User: The target is a PaaI family thioesterase from Slackia, possibly just one domain of it, and the site is a set of strands with an adjoining loop.

Target sequence: MEDYINQGAHNHIHNIEGFDTMSLIELEEGRAVVQAKTGTGFANTRNFIHGGVLMALCDMTASAAVYSYGKRNVTLQCGFNFLHGVDVDDESVMTCEADVAHNGRKTVVVDVVVKDPKGRVCVKATFTQFVVQIMGPEDEIPMTPSQKAAI

Starting minibinder: SRREKIEELAEALENGEEEVDEEAEFEFFIMLFQYLNSSDPELRELIREVTYADDDEVNAAMLAILRYMKENGYDF

Computed backbone of the complex, before any changes:
């Protein structure tokens, strides 16, 4: 896998301000795995992670899986099944796994699961991503607003 | 506009052009996926077909949708 693809996917996951507990653990052709801490600060009143946080984790992981093909992408459509709550625990991580089901020229379909620290599947989702650009070695690394302001 | 970009795409596809404007393709897919839950089962099937099209079939699948929408009074 080309270095600029790996760097692009890494930056996509790691350089997001306000949701910075994610780590890209695995990037292969058609597959990405991201871990995030369950103690994100977005627990509901029953001490479960809010569904919106899980959806964001799924979306970013699906996009990273598409990056494995050297494709910049945006979400056209997604659907979620929330199967179990994910308990908040400061010392544990949840794992999001994205596998590409169809790698098309314009559309990439991605299957996504979130597993709790015990490996139980808590979310199943499907994403349709639209290809907006083919990545190249000369692509600039995106900067967050804070990174831009530091210049 | 979106309409103008989609009309440009339709003309290019009708003329058999293999390389089409990427912005026009993007606007087409954004418009098309607004119909993902349409009550029209043929349109839903056409959306599925373009989503899963092989690389050399995508242009034909887009053209089929554009023709279907024109023939069936869809406005975009």
């Amino acid at each position: 896998m080309e270095d600029y693809i790996n760097q692009g996917a890494h930056n996509h996951i790691h350089n997001i301000e306000g949701f910075d507990t994610m780590s890209l653990i695995e990037l292969e052709e058609g597959r990405a795995v991201v871990q995030a801490k369950t103690g994100t600060g977005f627990a509901n009143t029953r001490n479960f992670i809010h569904g919106g946080v899980l959806m964001a984790l799924c979306d970013m992981t699906a996009s990273a899986a598409v990056y494995s093909y050297g494709k910049r992408n945006v979400t056209l459509q997604c659907g979620f099944n929330f199967l179990h709550g994910v308990d908040v625990d400061d010392e544990s991580v949840m794992t999001c796994e994205a596998d590409v089901a169809h790698n098309g020229r314009k559309t990439v379909v991605v299957d996504v699961v979130v597993k709790d620290p015990k490996g139980r599947v808590c979310v199943k989702a499907t994403f349709t991503q639209f290809v907006v650009q083919i990545m190249g070695p000369e692509d600039e690394i995106p900067m967050t607003p804070s990174q831009k302001a530091a210049i | 506009s979106r309409r103008e970009k989609i009309e440009e795409l339709a003309e290019a596809l009708e003329n058999g052009e293999e390389e089409v404007d990427e912005e026009a393709e993007f606007e087409f897919f954004i418009m098309l996926f607004q119909y993902l839950n349409s009550s029209d089962p043929e349109l839903r099937e056409l959306i599925r077909e373009v989503t899963y099209a092989d690389d050399d079939e995508v242009n034909a699948a887009m053209l089929a949708i554009l023709r279907y929408m024109k023939e069936n009074g869809y406005d975009f």

How do they meet?

Reply: Binder helix 2 lays aromatic side chains across the target's Val74, Leu76, Thr128 and Phe130. Helix 3 meets the target's His102, Thr107 and Val109, while polar binder residues engage Arg105 and Lys106 in the target's loop. All structures and binding effects here come from evaluating computer models, not from measurement.

User: The first candidate swaps three binder residues: Phe26Tyr, Leu43Ile and Asp55Trp. What happens?

Reply: Phe26 rests on the target's Val74 and Phe130, Asp55 hydrogen-bonds to the target's Arg105 backbone, and Leu43 has no lasting contact. The combination is predicted to be beneficial and becomes the baseline. Tyr26 keeps both partners, Trp55 lies against the target's Gly104 and Arg105, and Ile43 stays out of contact. Extra buried surface may help, but no single swap can be credited.

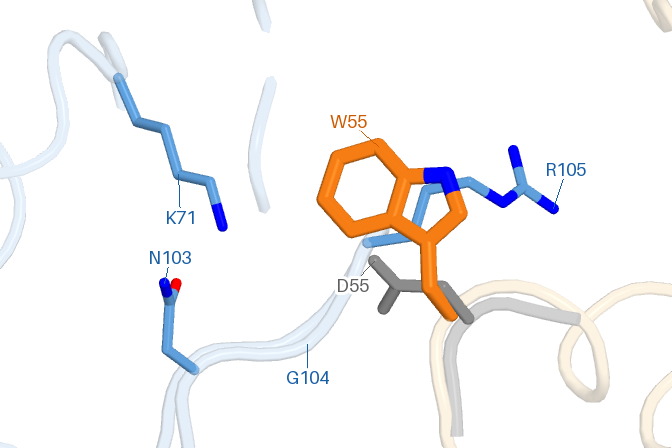
Asp55Trp near target Gly104 and Arg105, with the old side chain gray, the new one orange and target residues blue. Throughout, dashed lines are the polar contacts of just the one model drawn; the discussion ignores those that don't recur across predictions.

User: What about Ile43Leu, Thr51Ile and Trp55Asp?

Reply: Ile43 makes no regular contact, Trp55 covers the target's loop, and Thr51 hydrogen-bonds through its backbone to the target's His102 and Thr107. This candidate is predicted to be severely damaging, with no reliable binding arrangement. Two swaps merely restore starting residues, so suspicion falls on Ile51.

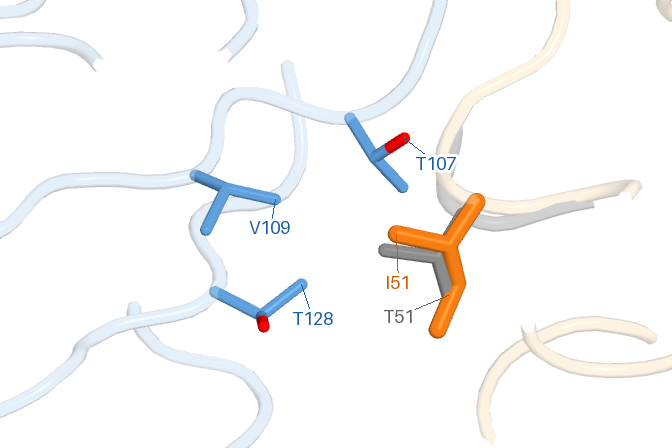
Thr51Ile beside target Thr107, Val109 and Thr128.

User: And Thr51Ile alone?

Reply: Thr51 supplies those same backbone bonds, and replacing it is predicted to be highly deleterious, again leaving the pose uncertain. Isoleucine has the same backbone groups, so its larger, wholly nonpolar side chain may prevent the close approach they need.

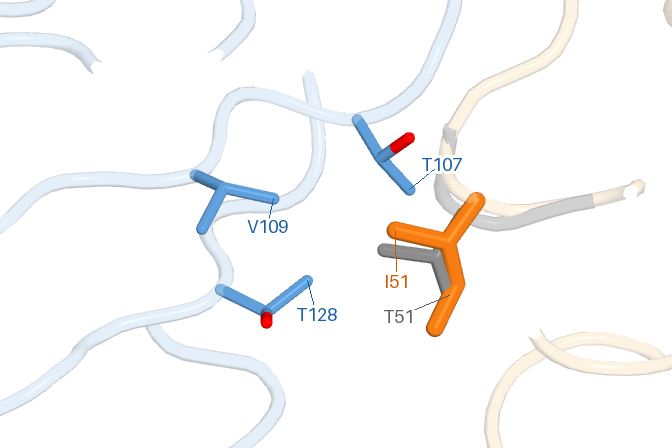
Thr51Ile with target Thr107, Val109 and Thr128.

User: How do Tyr26Ser, Phe29Met and Asn59Ser fare?

Reply: Tyr26 touches the target's Val74 and Phe130; Phe29 its Leu76, Lys106, Thr107 and Phe130; and Asn59 hydrogen-bonds to its Arg105. The set is predicted to be very damaging. No dependable complex emerges, plausibly because two rings leave the hydrophobic center together.

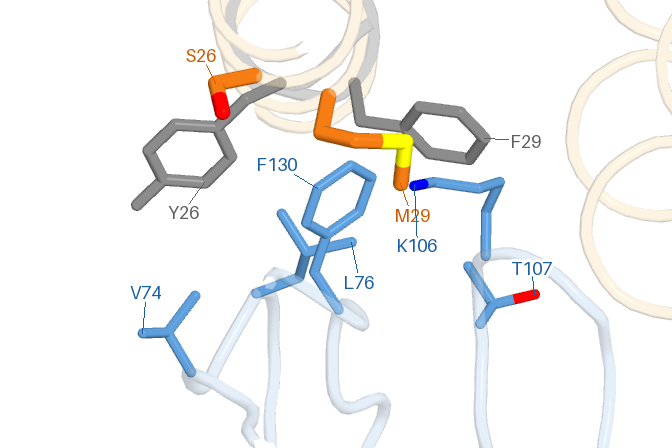
Phe29Met and Tyr26Ser overlaid on the earlier pose, near target Val74, Leu76 and Phe130.

User: What does Ala53Tyr do?

Reply: Ala53, in a binder loop, makes a backbone hydrogen bond to the target's His102. Tyrosine is predicted to be strongly deleterious, and the binder's placement becomes unclear. The contacts don't explain why, though a bulky ring might distort the loop.

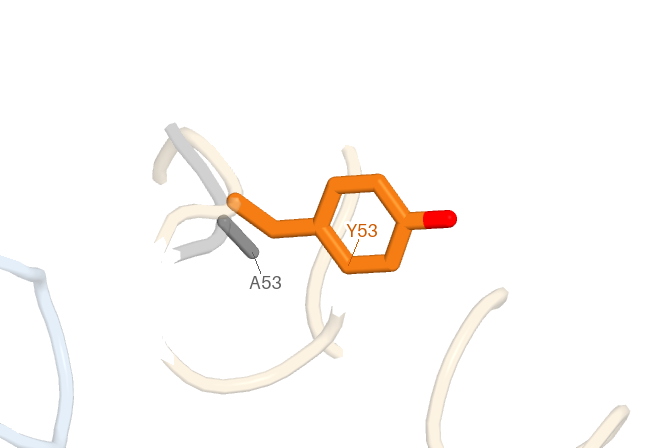
Ala53Tyr, with no target residue near enough to draw.

User: And Glu22Val, in helix 2?

Reply: Glu22 only grazes the target's Val132. The swap is predicted to be advantageous and joins the baseline. Val22 nestles against the target's Phe130 and Val132, where a nonpolar side chain probably suits better than a carboxylate. Binder Glu25 also gains contact with Phe130, although its salt bridge to Arg105 disappears, as does binder Thr51's bond to His102.

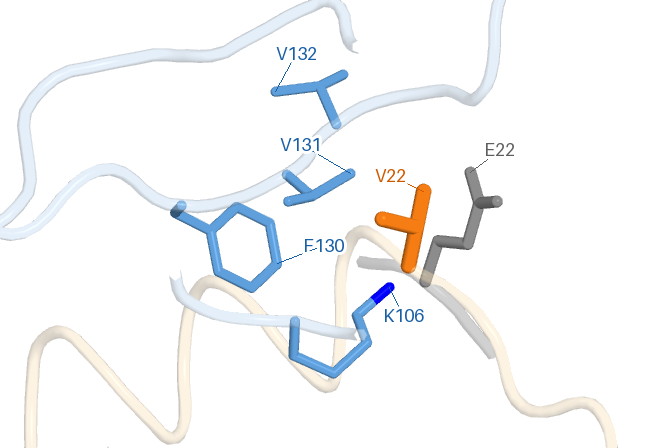
Glu22Val beside target Phe130, Val131 and Val132.

User: What comes of Glu25Gln?

Reply: Glu25 lies against the target's Lys106 and Phe130, forming a salt bridge with the lysine. The amide is predicted to be severely damaging. Gln25 keeps both neighbors but offers Lys106 only a hydrogen bond, suggesting that the charge matters. Binder Trp55 and Asn59 also lose their hydrogen bonds to the target's Arg105, and new contacts from binder Glu18 and Ile30 apparently cannot compensate.

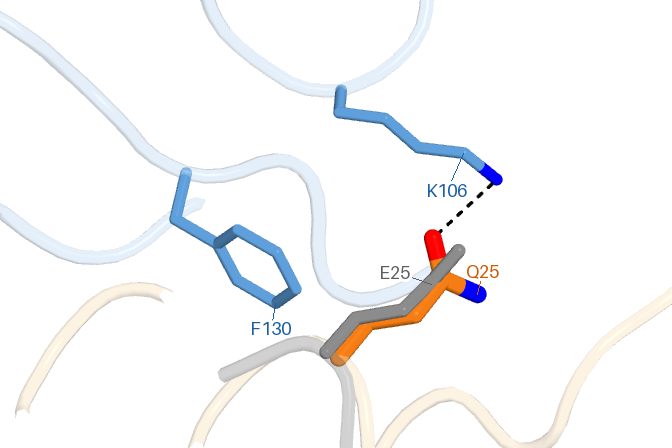
Glu25Gln with target Lys106 and Phe130.

User: Suppose Ile30Tyr comes with Tyr52Asn?

Reply: Ile30 just brushes the target's Leu76, while Tyr52 sits on its His102 and Val109. The pair is predicted to be highly deleterious and yields no trustworthy pose. Asparagine may be too small and polar to cover that patch, or Tyr30 may crowd the interface.

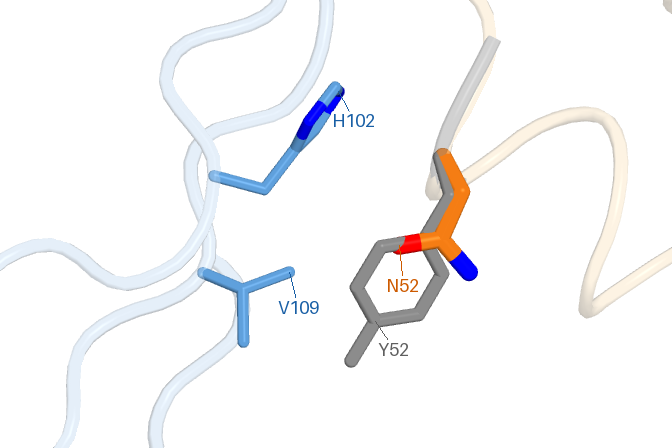
Tyr52Asn overlaid on the earlier pose, beside target His102 and Val109.

User: How about Glu25Asp, Tyr52Leu and Asn59Gln?

Reply: On the target, Glu25 pairs with Lys106, Tyr52 covers His102 and Val109, and Asn59 bonds to Arg105. Together the swaps are predicted to be damaging, though not drastically. Asp25 preserves the salt bridge, Leu52 touches His102 but misses Val109, and Gln59 shifts its hydrogen bond to Lys106. Binder Thr51 also loses its bond to the target's Thr107, so a looser helix 3 may be responsible.

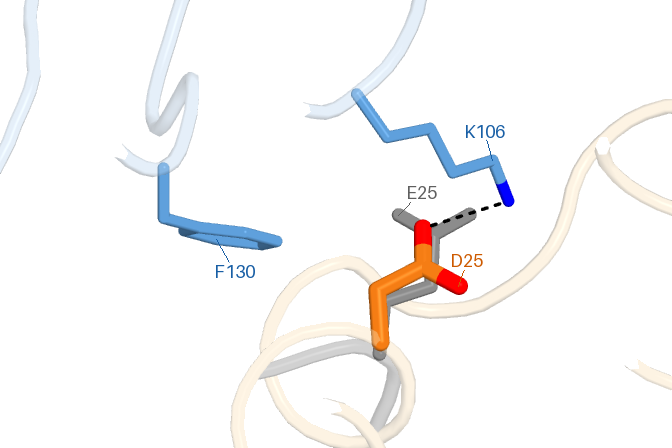
Glu25Asp next to target Lys106 and Phe130.

User: What follows from Tyr26Arg, Phe29Leu and Ile30Val?

Reply: Both rings now contact the target's Leu76 and Phe130, among others, while Ile30 skims Leu76. This trio is predicted to be strongly deleterious, without a convincing docked structure. A charge on the nonpolar patch and smaller side chains beside it could each contribute.

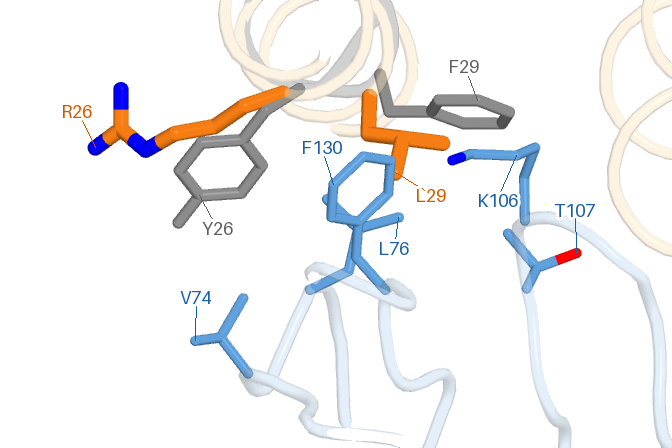
Phe29Leu and Tyr26Arg overlaid on the earlier pose, near target Val74, Leu76 and Phe130.

User: And Glu25Gln with Tyr52Phe?

Reply: Glu25 holds the target's Lys106, and Tyr52 its His102 and Val109. The pairing is predicted to be very damaging, with the pose unresolved. Gln25 is already costly alone, so this says little about the hydroxyl of Tyr52.

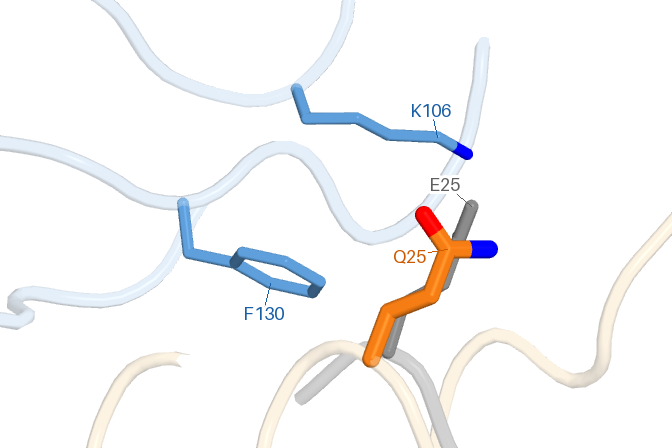
Glu25Gln near target Lys106 and Phe130.

User: What about Glu18Val and Asn59Asp?

Reply: Binder loop residue Glu18 has no consistent partner, and Asn59 hydrogen-bonds to the target's Arg105. These swaps are predicted to be neutral, so the baseline stands. Val18 also lacks a partner, while Asp59 forms a salt bridge with Arg105. An ion pair exposed to water may be worth little more than the bond it replaces.

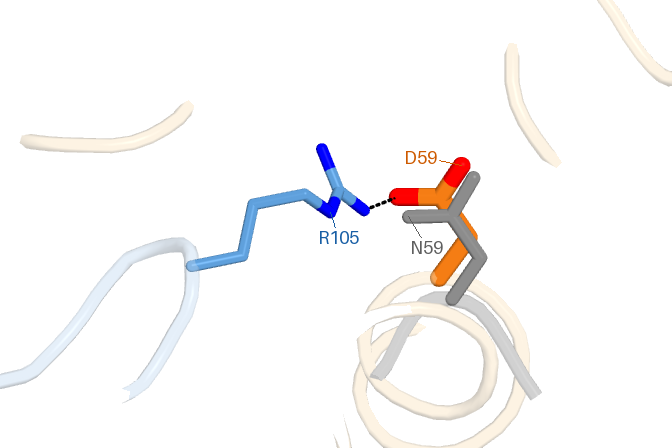
Asn59Asp beside target Arg105.

User: How do Glu25Tyr and Ala53Ser turn out?

Reply: Glu25 provides the bridge to the target's Lys106, and Ala53 the backbone bond to its His102. The candidate is predicted to be severely deleterious. Ser53 retains its bond, and Tyr25 still touches the target's Lys106 and Phe130 but cannot form a salt bridge. As with Gln25, binder Trp55 and Asn59 lose their bonds to Arg105. The missing charge is the likelier cause, even though binder Glu19 now pairs with both Arg105 and Lys106.

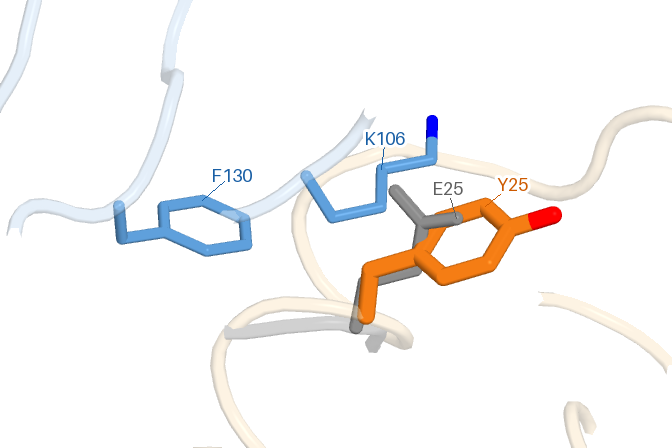
Glu25Tyr against target Lys106 and Phe130.

User: And Tyr26Lys, Thr51Met and Tyr52Gln?

Reply: Tyr26 covers the target's Val74, Leu76 and Phe130, Thr51 bonds to its Thr107, and Tyr52 meets its His102 and Val109. Changing all three is predicted to be highly damaging. No credible pose results, perhaps because both tyrosine patches are disturbed at once.

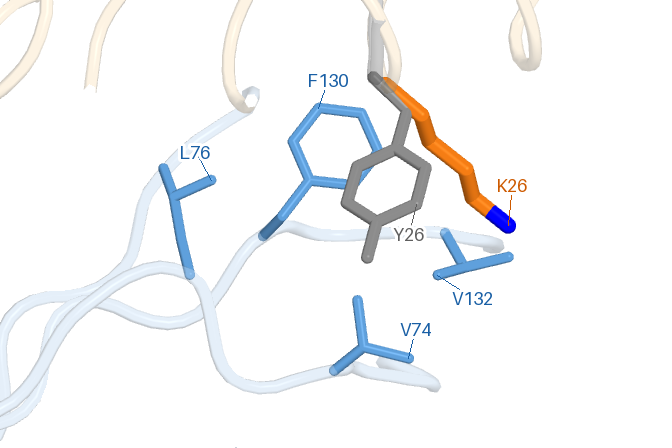
Tyr26Lys overlaid on the earlier pose, near target Val74, Leu76 and Phe130.

User: What happens with Trp55Asp and Phe76Leu?

Reply: Trp55 leans on the target's Gly104 and Arg105, with a backbone bond to the arginine. The binder's Phe76 has no stable target contact. This pair is predicted to be beneficial and becomes the baseline. Asp55 keeps that bond and adds one to the backbone of Arg105, while binder Leu76 remains out of contact. Aspartate may fit the basic loop better, but the effects aren't separated. Its return does suggest that Trp55 was not essential to the first gain.

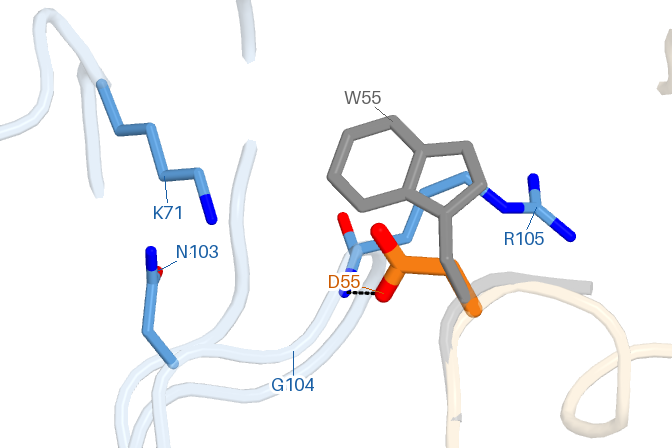
Trp55Asp near target Gly104 and Arg105.

User: And Leu36Val?

Reply: Leu36, in a binder loop, rests against the target's Gln77. Valine is predicted to be tolerated, with no clear gain, and is not carried forward. The shorter side chain scarcely reaches Gln77, so this edge contact probably contributes little.

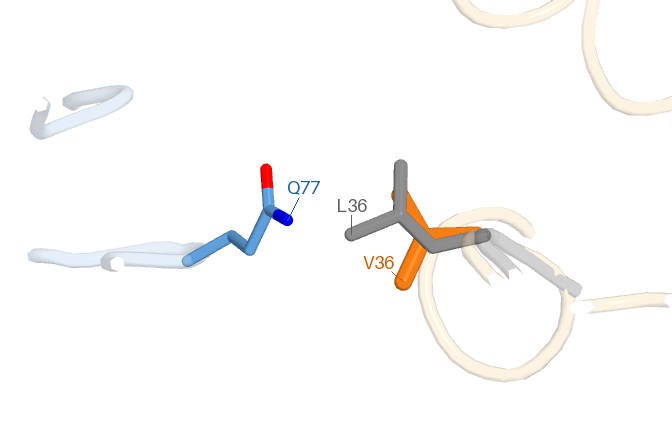
Leu36Val beside target Gln77.

User: What about Phe29Asn, Phe33Asn and Ala53Gln?

Reply: Phe29 spans the target's Leu76, Lys106, Thr107 and Phe130, Phe33 covers its Leu76, Gln77 and Thr128, and Ala53 bonds to its His102. These swaps are predicted to be strongly deleterious, leaving no well-defined complex. Small amides probably cannot replace the rings' nonpolar surface, though Gln53 may share the blame.

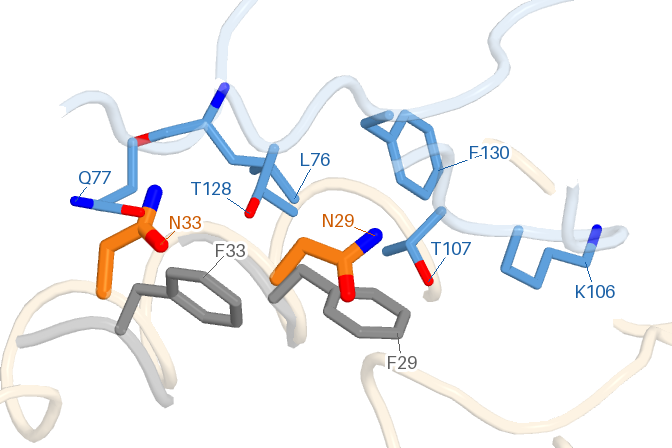
Phe29Asn and Phe33Asn overlaid on the earlier pose, near target Leu76, Thr128 and Phe130.

User: Which design comes out best overall?

Reply: The baseline carrying Glu22Val, Phe26Tyr, Leu43Ile and Phe76Leu, with Asp55 restored. It is predicted to bind far better than the start, through a confidently modelled interface.

Final sequence: SRREKIEELAEALENGEEEVDVEAEYEFFIMLFQYLNSSDPEIRELIREVTYADDDEVNAAMLAILRYMKENGYDL

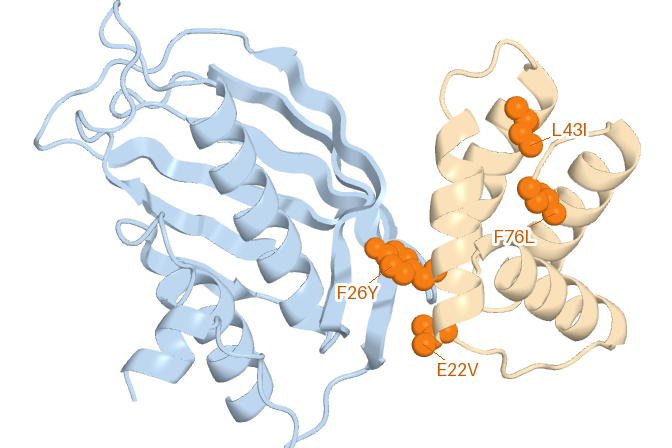
The final complex, with the target pale blue, the binder pale orange and side chains that differ from the start as orange spheres.

User: So what does this target want from a binder?

Reply: The predictions favor a continuous hydrophobic face on binder helix 2: valine at 22 against the target's Phe130 and Val132, and aromatic rings at 26, 29 and 33 over its Val74, Leu76, Thr128 and Phe130. They also favor tyrosine at 52 over the target's His102 and Val109, although these rings are only ever replaced alongside other swaps.

The target's basic loop appears to want an acid at binder position 25, preferably glutamate, for Lys106, and hydrogen-bonding partners for Arg105: aspartate at 55 and asparagine or aspartate at 59. Small Thr51 and Ala53 suit the backbone bonds to the target's Thr107 and His102, while binder positions 18 and 36 seem more forgiving.

The models argue against removing the charge at 25, adding bulk at 51 or 53, and trading the interface rings for small or charged side chains.